# Reshaping a nanobody against a Paenibacillus deaminase domain

Our target is the cytidine and deoxycytidylate deaminase zinc-binding region from Paenibacillus: MMYIEEVLKLAVELADENEQSGRGGRYGAVLMMNGIIIATGTNDVTRNCDPTAHAEIQAIRTACHTLKITELKDCEMYASDEPCPMCMSAIRWSGINRIYYARPSEPGFQTEWNERAVFASLHPME

Our starting binder is this nanobody: QVQLVESGGGSVQPGGSLRLSCVVSGYIFSFKEIGWFRQVPGKGLEWVSGIVPKRGLTYYADSVKGRFTISQDNAKNTVYLQMNSLKPEDTAMYYCAASLTYSIDPDLYDYWGKGTQVTVSS

A model of the two together, with the target as the first chain:
């Protein structure tokens, strides 16, 4: 939809703010259910002392807690960067229908075997 | 300090319309989302609608979609909720709230107005 780019921009802004504040890495995620933003996540690995606290994982945890559910099959995720293998597995495990991302991963970390992931190019932010 | 002031509540018959206003004393682009919540006495807060001021994105709960419209007037630092085709179940105290993140969870909204009462009855 037309708003895919706009929501991806929000995820990128969350990532940039997280890095600029010094709270964590440049990663952001926005989770939508039926066209509504229900949760976001940023990298909190150091802040939470949790090696799994990636932006995508944080968004999943927040959404499930807020809605008191364990499955996200009517949801779409928007990530600043291509999810790593751990995050992609969590996305699949939770049942998320589709993941959009703005920046591809470094060579060697790309998500090769996931038909749900869609790269979406963005115009420069500013 | 940031203040949110709601107005426009009142009593109306079923099928009627009201427009709520939320004046933000600060700068509305300081917030990632501004939302409307409602509460029936003895029940929890229910998210109704939200707007992302920076991008103009709008969202609605299923219970109000097609009947309510959220909008913003940046020059007046004001968010509106146009409520059409009102039903008795829309009777509640309506609150405007602002968040520094994106969520429908009232616990993630740090700034709240005092509320304005909407009553829909014949």
């Amino acid at each position: 939809m037309m708003y895919i780019e706009e929501v991806l921009k929000l995820a990128v802004e969350l990532a940039d703010e997280n890095e600029q504040s010094g709270r964590g890495g440049r990663y952001g995620a926005v989770l939508m259910m039926n066209g509504i933003i229900i949760a976001t996540g940023t990298n909190d690995v150091t802040r939470n002392c949790d090696p799994t606290a990636h932006a995508e994982i944080q968004a999943i945890r927040t959404a499930c807690h807020t809605l008191k559910i364990t499955e996200l099959k009517d949801c779409e995720m928007y990530a600043s960067d291509e999810p790593c293998p751990m995050c992609m597995s969590a996305i699949r495990w939770s049942g998320i229908n589709r993941i959009y991302y703005a920046r591809p991963s470094e060579p060697g970390f790309q998500t090769e075997w996931n038909e749900r992931a869609v790269f979406a190019s963005l115009h420069p932010m500013e | 300090q940031v203040q949110l002031v709601e107005s426009g509540g009142g009593s109306v018959q079923p099928g009627g319309s009201l427009r709520l206003s939320c004046v933000v004393s600060g700068y509305i682009f300081s917030f990632k989302e501004i939302g409307w919540f409602r509460q029936v006495p003895g029940k929890g807060l229910e998210w109704v609608s939200g707007i992302v001021p920076k991008r103009g994105l709008t969202y609605y709960a299923d219970s109000v979609k097609g009947r309510f419209t959220i909008s913003q007037d940046n020059a007046k630092n004001t968010v509106y909720l146009q409520m059409n085709s009102l039903k008795p179940e829309d009777t509640a105290m309506y609150y405007c709230a602002a968040s520094l993140t994106y969520s429908i969870d009232p616990d993630l909204y740090d700034y709240w107005g005092k509320g304005t009462q909407v009553t829909v009855s014949s």

The site combines helices, strands and loops. Helical Glu6, Glu13 and Glu17 supply negative charge, while Leu10, Leu14 and the strand residues Ile36 to Ile38 offer hydrophobic surface. The nanobody meets the glutamates with Lys32 in CDR1 and Lys54 and Arg55 in CDR2, and its CDR3 reaches the target's Thr40 and Thr66. I number each chain sequentially, without an antibody scheme.

Nobody has measured binding here: every structure and outcome comes from computation.

## S103G

In the presence of S103G, predicted binding appears enhanced. This CDR3 position only grazes the target's Ile37 and Ile38, whether as serine or glycine, so the contacts offer no explanation. Perhaps glycine lets the loop settle more easily. We keep it.

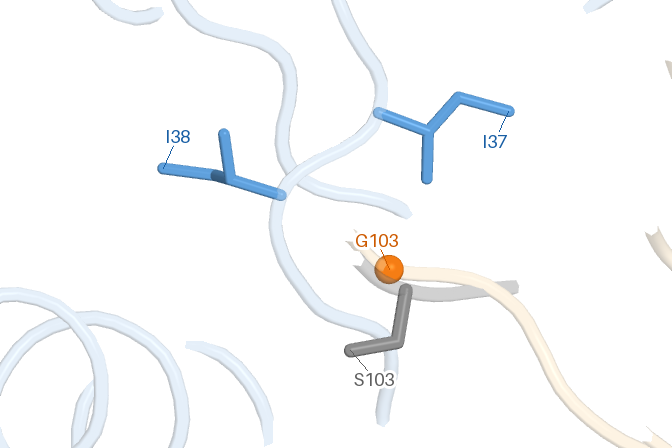
S103G beside Ile37 and Ile38, with the old side chain gray, the new one orange and target residues blue. Only one of the repeated predictions is pictured each time, with dashes for its possible hydrogen bonds; only those that persist from model to model count as bonds in the text.

## Y102P

With Y102P, the model suggests a tighter binder than the best design so far. Tyr102 in CDR3 lies against the target's Leu10, Leu14, Ile37 and Thr40, and proline retains only Thr40. Elsewhere, the binder's Lys32 trades its Leu14 contact for a salt bridge to Glu13, Arg55 settles against Glu6, and Leu57 reaches Val7. I infer that a compact, rigid residue lets the other loops sit better. Proline stays.

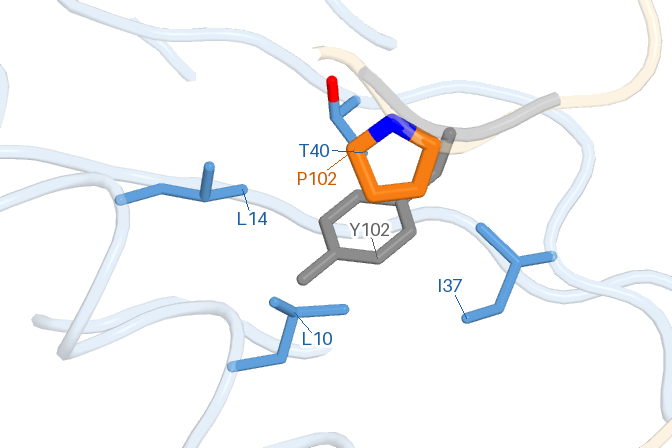
Y102P with the target's Leu10, Leu14, Ile37 and Thr40.

## R55H and Y59S

Together, R55H and Y59S are a predicted gain for binding. Both lie in CDR2. Arg55 forms salt bridges with the target's Glu6 and Glu13, but brings its positive charge close to Lys9. Histidine hydrogen-bonds to the same glutamates and adds packing on Leu10, plausibly with less repulsion. Ser59 keeps tyrosine's contact with Ile36 and gives up Ile37. We carry both forward, unable to divide the credit.

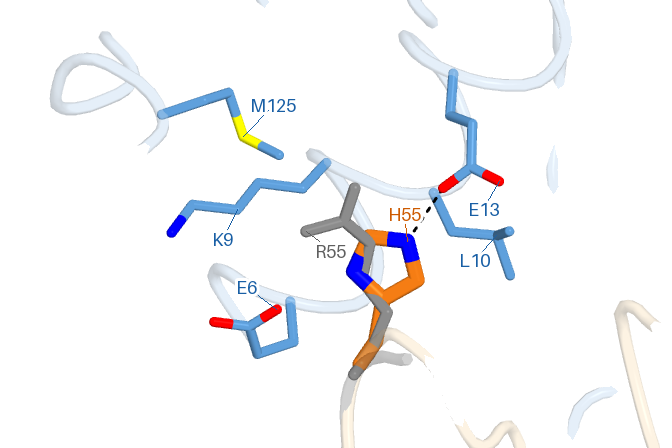
R55H with the target's Glu6, Lys9, Leu10 and Glu13.

## L57I and G103S

With L57I and G103S present, modelled binding appears stronger. In CDR2, Ile57 preserves leucine's contacts with the target's Glu6 and Val7 and adds Ile37. The restored Ser103 now hydrogen-bonds to the backbone of Ile38, which it does not do in the starting design, so its value may depend on its neighbours. The binder's Pro102 gains Ile37, while Ile104 loses Ile38. This pair becomes part of the best design so far.

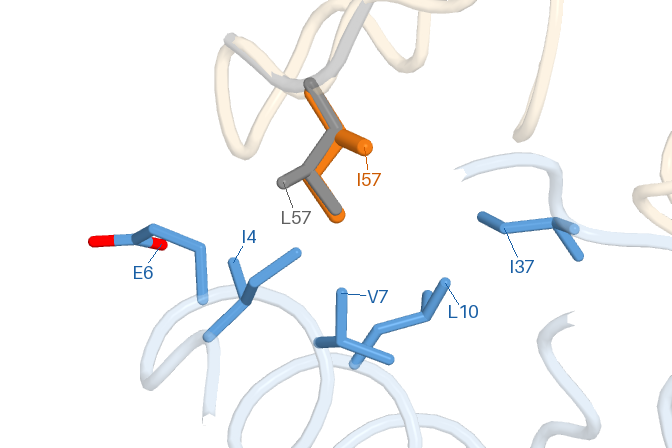
L57I with the target's Glu6, Val7, Leu10 and Ile37.

## S103V

The S103V candidate is expected to bind far more loosely than the best design so far. Valine has no hydroxyl, so the bond to the target's Ile38 backbone disappears, leaving a faint touch on Ile37. Glycine does without that bond too, so I suspect the added problem is nonpolar bulk beside a polar backbone group. Serine stays.

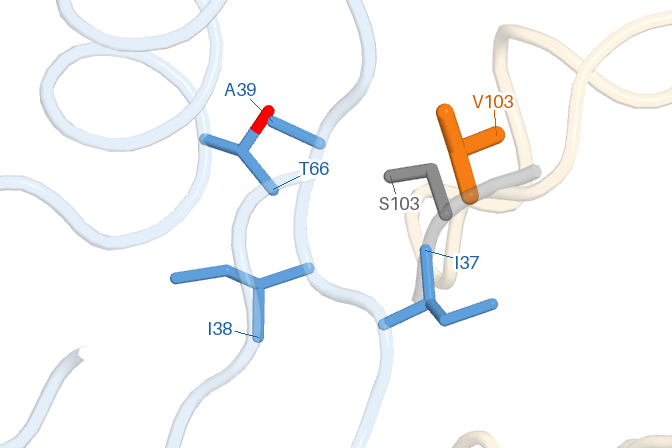
S103V with the target's Ile37, Ile38, Ala39 and Thr66.

## K32Y and S59E

Combining K32Y and S59E is a large predicted loss. The candidate cannot be placed confidently on the target, so we can reason only from the old contacts. Tyrosine cannot reproduce the salt bridges from Lys32 to the target's Glu13 and Glu17, and Glu59 would put a charge where serine meets hydrophobic Ile36. Either could be responsible, and we take neither.

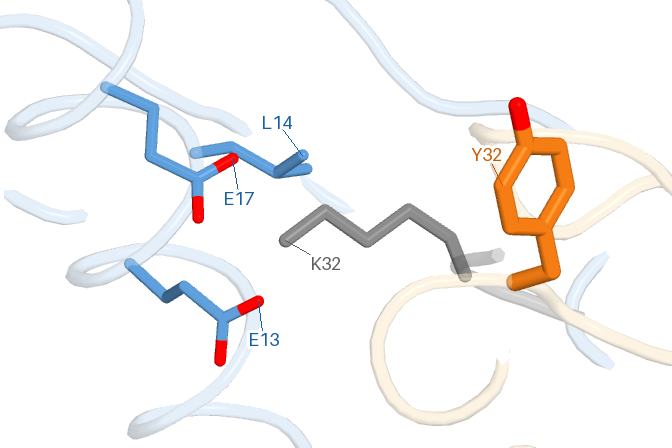
K32Y laid onto the earlier design's pose, near the target's Glu13, Leu14 and Glu17.

## I57R and P102L

In the presence of I57R and P102L, predicted binding appears sharply diminished. Again, no reliable arrangement emerges. Arginine would bring a long, charged chain to where Ile57 meets the target's Glu6, Val7 and Ile37. Leucine would remove proline's backbone constraint beside Ile37 and Thr40. These are possibilities only, and both changes are dropped.

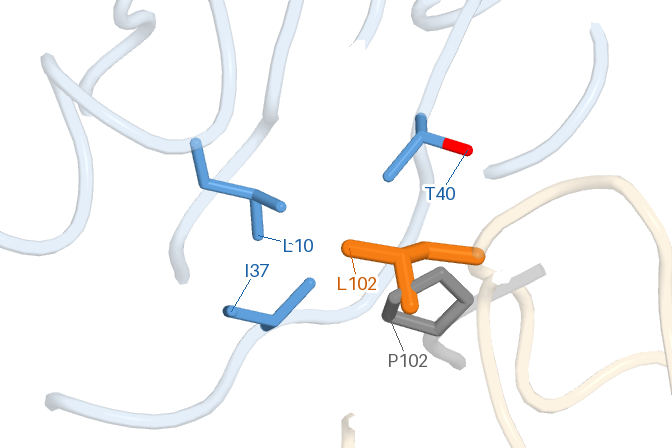
P102L with the target's Leu10, Ile37 and Thr40.

## I57Y and S103T

With I57Y and S103T, computed binding is about on par with the best design so far. Tyr57 keeps the target's Val7 and Ile37, exchanges Glu6 for Ile4 and Met32, and hydrogen-bonds to the Gly35 backbone. The binder's Ile104 regains Ile38, but His55 loses its hydrogen bond to Glu6, so gains and losses may cancel.

Thr103 preserves the bond to the Ile38 backbone. Threonine is shaped much like valine, which suggests that valine's trouble is the missing hydroxyl. Neither change is adopted.

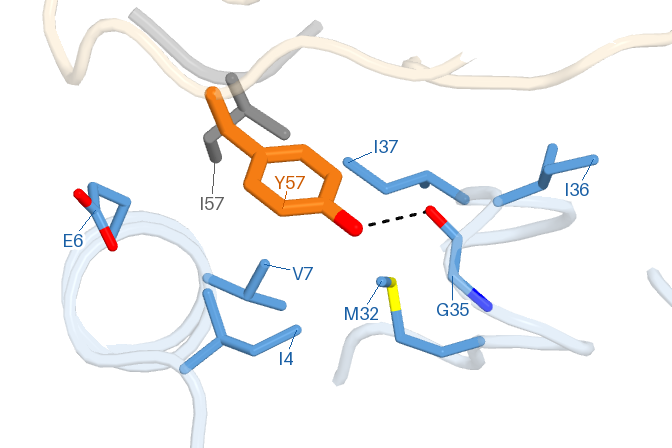
I57Y with the target's Ile4, Glu6, Val7, Met32, Gly35 and Ile37.

## S59V

S59V is a predicted loss for binding. Valine, like serine, rests against the target's Ile36, so the extra hydrophobic surface finds no new partner. Meanwhile the binder's Pro102 loses Ile37, hinting that the branched side chain shifts the fit. We stay with serine.

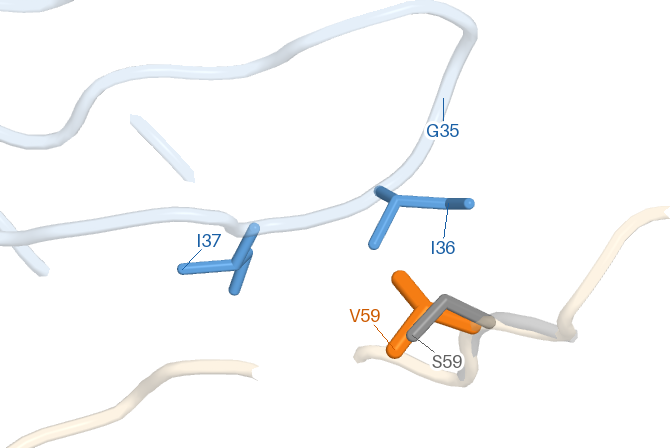
S59V with the target's Gly35, Ile36 and Ile37.

## S59G and L108F

When S59G and L108F are present, modelled binding appears enhanced. Gly59 gives up the target's Ile36 and merely brushes Gly35, but the binder's Ile57 now packs against Tyr3, and Thr58 hydrogen-bonds to it. Removing a side chain may let CDR2 approach more closely. In CDR3, Phe108 rests on Thr62, which leucine hardly reaches. Either change could contribute, and we keep both.

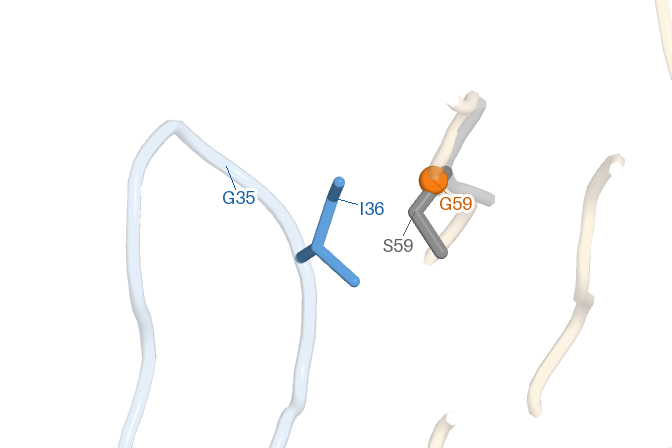
S59G with the target's Gly35 and Ile36.

## H55N and P102Y

With H55N and P102Y, the binder is predicted to be far looser than the best design so far. No dependable pose is found. Asparagine may be too short to match histidine's bonds to the target's Glu6 and Glu13, and lacks its ring for packing. Tyr102 is accommodated in the starting design, but might now crowd the spot where proline meets Ile37 and Thr40. Both are set aside.

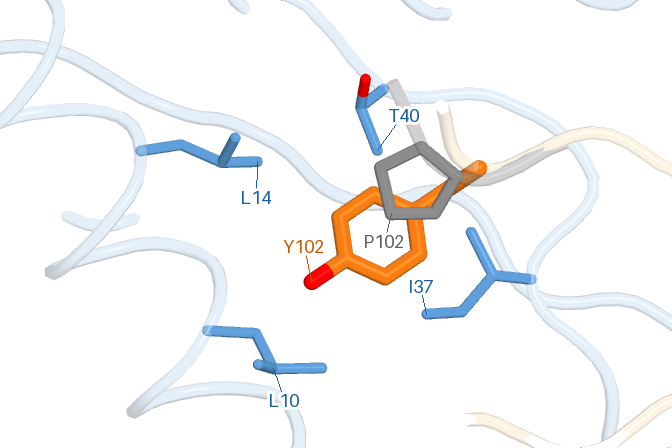
P102Y with the target's Leu10, Leu14, Ile37 and Thr40.

## K54R and I57T

K54R with I57T is a large loss for computed binding, and leaves the pose uncertain. Arginine keeps the charge that Lys54 offers the target's Glu13, but changes its shape and reach. Threonine shrinks the hydrophobic side chain that lies against Tyr3, Glu6, Val7 and Leu10. We cannot separate these effects, and we retain Lys54 and Ile57.

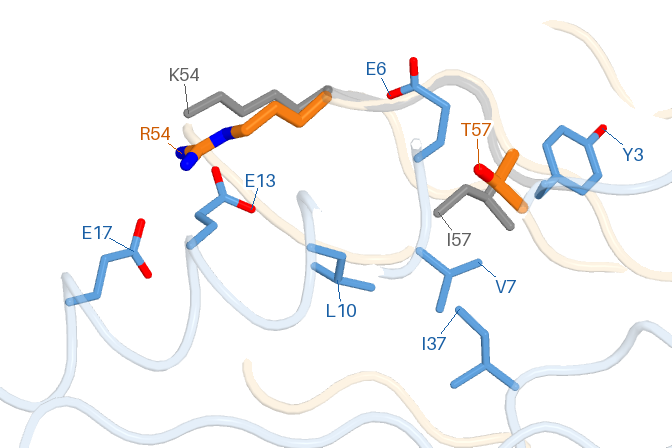
I57T and K54R laid onto the earlier design's pose, near the target's Tyr3, Glu6, Val7, Leu10 and Glu13.

## H55W and P102H

In the presence of H55W and P102H, predicted binding appears greatly diminished. With no trustworthy pose, the explanation is tentative. Tryptophan may not fit histidine's place among the target's Glu6, Lys9, Leu10 and Glu13, while His102 puts a polar ring by Ile37 and frees the backbone. Neither is kept.

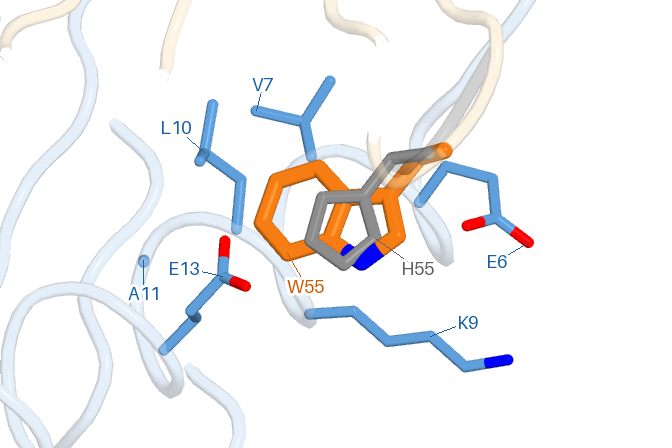
H55W laid onto the earlier design's pose, near the target's Glu6, Lys9, Leu10 and Glu13.

## T101Y and F108L

The candidate with T101Y and F108L is expected to bind about as well as the best design so far. In CDR3, Thr101 only skims the target's Thr40, whereas tyrosine packs against Leu14 and hydrogen-bonds to Arg23. Leu108 surrenders most of phenylalanine's contact with Thr62. The changes may offset each other, or both may matter little. We leave the design as it is.

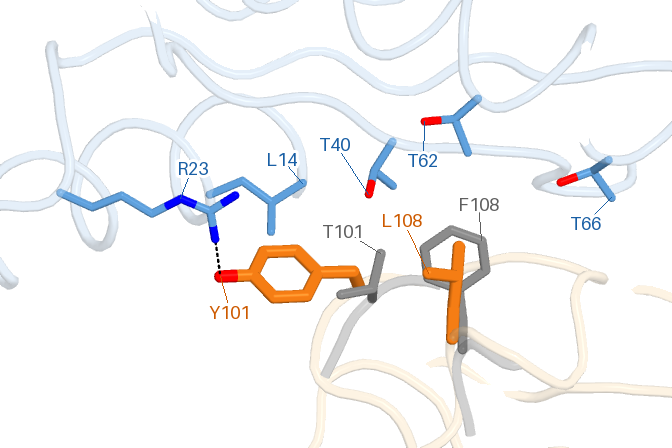
T101Y and F108L with the target's Leu14, Arg23, Thr40, Thr62 and Thr66.

## D105Y

D105Y is a predicted loss for binding. In CDR3, Asp105 both touches and hydrogen-bonds to the target's Thr66, and tyrosine keeps only the packing. The bond from the binder's Ser103 to the Ile38 backbone also goes, suggesting that aspartate helps position the loop. Aspartate stays.

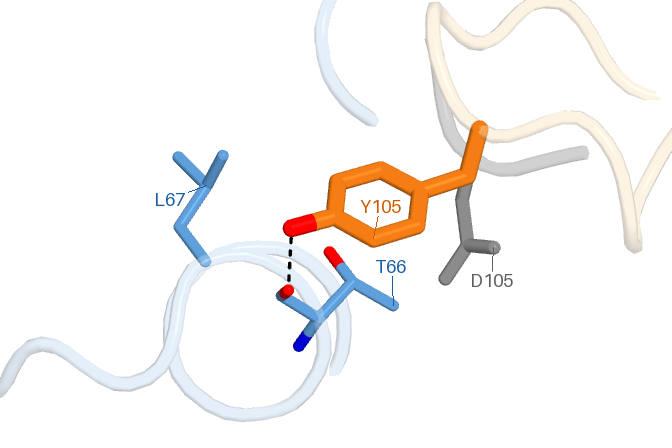
D105Y with the target's Thr66 and Leu67.

## What this target wants

The best design overall carries R55H, L57I, Y59G, Y102P and L108F, with serine back at 103. It is predicted to bind far better than the start, through a confidently modelled interface.

Here is its sequence: QVQLVESGGGSVQPGGSLRLSCVVSGYIFSFKEIGWFRQVPGKGLEWVSGIVPKHGITGYADSVKGRFTISQDNAKNTVYLQMNSLKPEDTAMYYCAASLTPSIDPDFYDYWGKGTQVTVSS

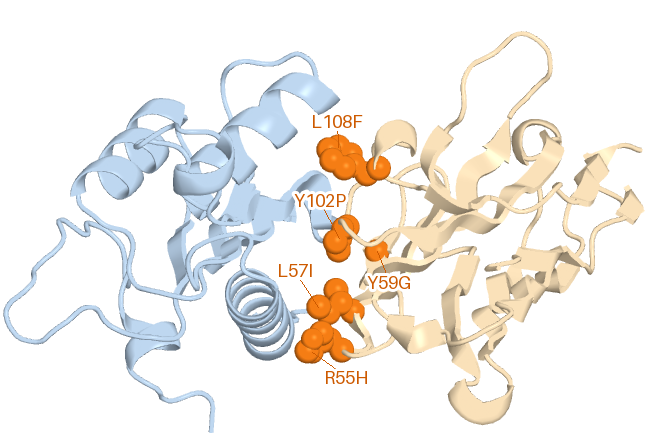
The final complex, with the target pale blue, the binder pale orange and side chains that differ from the start as orange spheres.

Along the acidic helix, the predictions favor the binder's Lys32 and Lys54 for salt bridges, and His55 for hydrogen bonds near the target's positive Lys9. They favor a substantial, largely hydrophobic residue at 57 and a very small one at 59, with Thr58 bonding to the target's Tyr3. From the framework, Trp47 rests on Ile36 and Lys65 bonds to the Asn34 backbone, though neither is varied here.

In CDR3, they favor compact proline at 102, a small hydroxyl side chain at 103 facing the Ile38 backbone, and Asp105 bonding to Thr66. Ile104 and Phe108 add packing on Thr66 and Thr62, although phenylalanine's own contribution is unresolved.

The clearest things to avoid are valine at 59 or 103 and tyrosine at 105. Candidates that replace Lys32, Lys54, His55 or Pro102 also fare badly, but always with a second change present. Above all, the predictions favor side chains that let the loops fit together, even when those side chains touch less of the target themselves.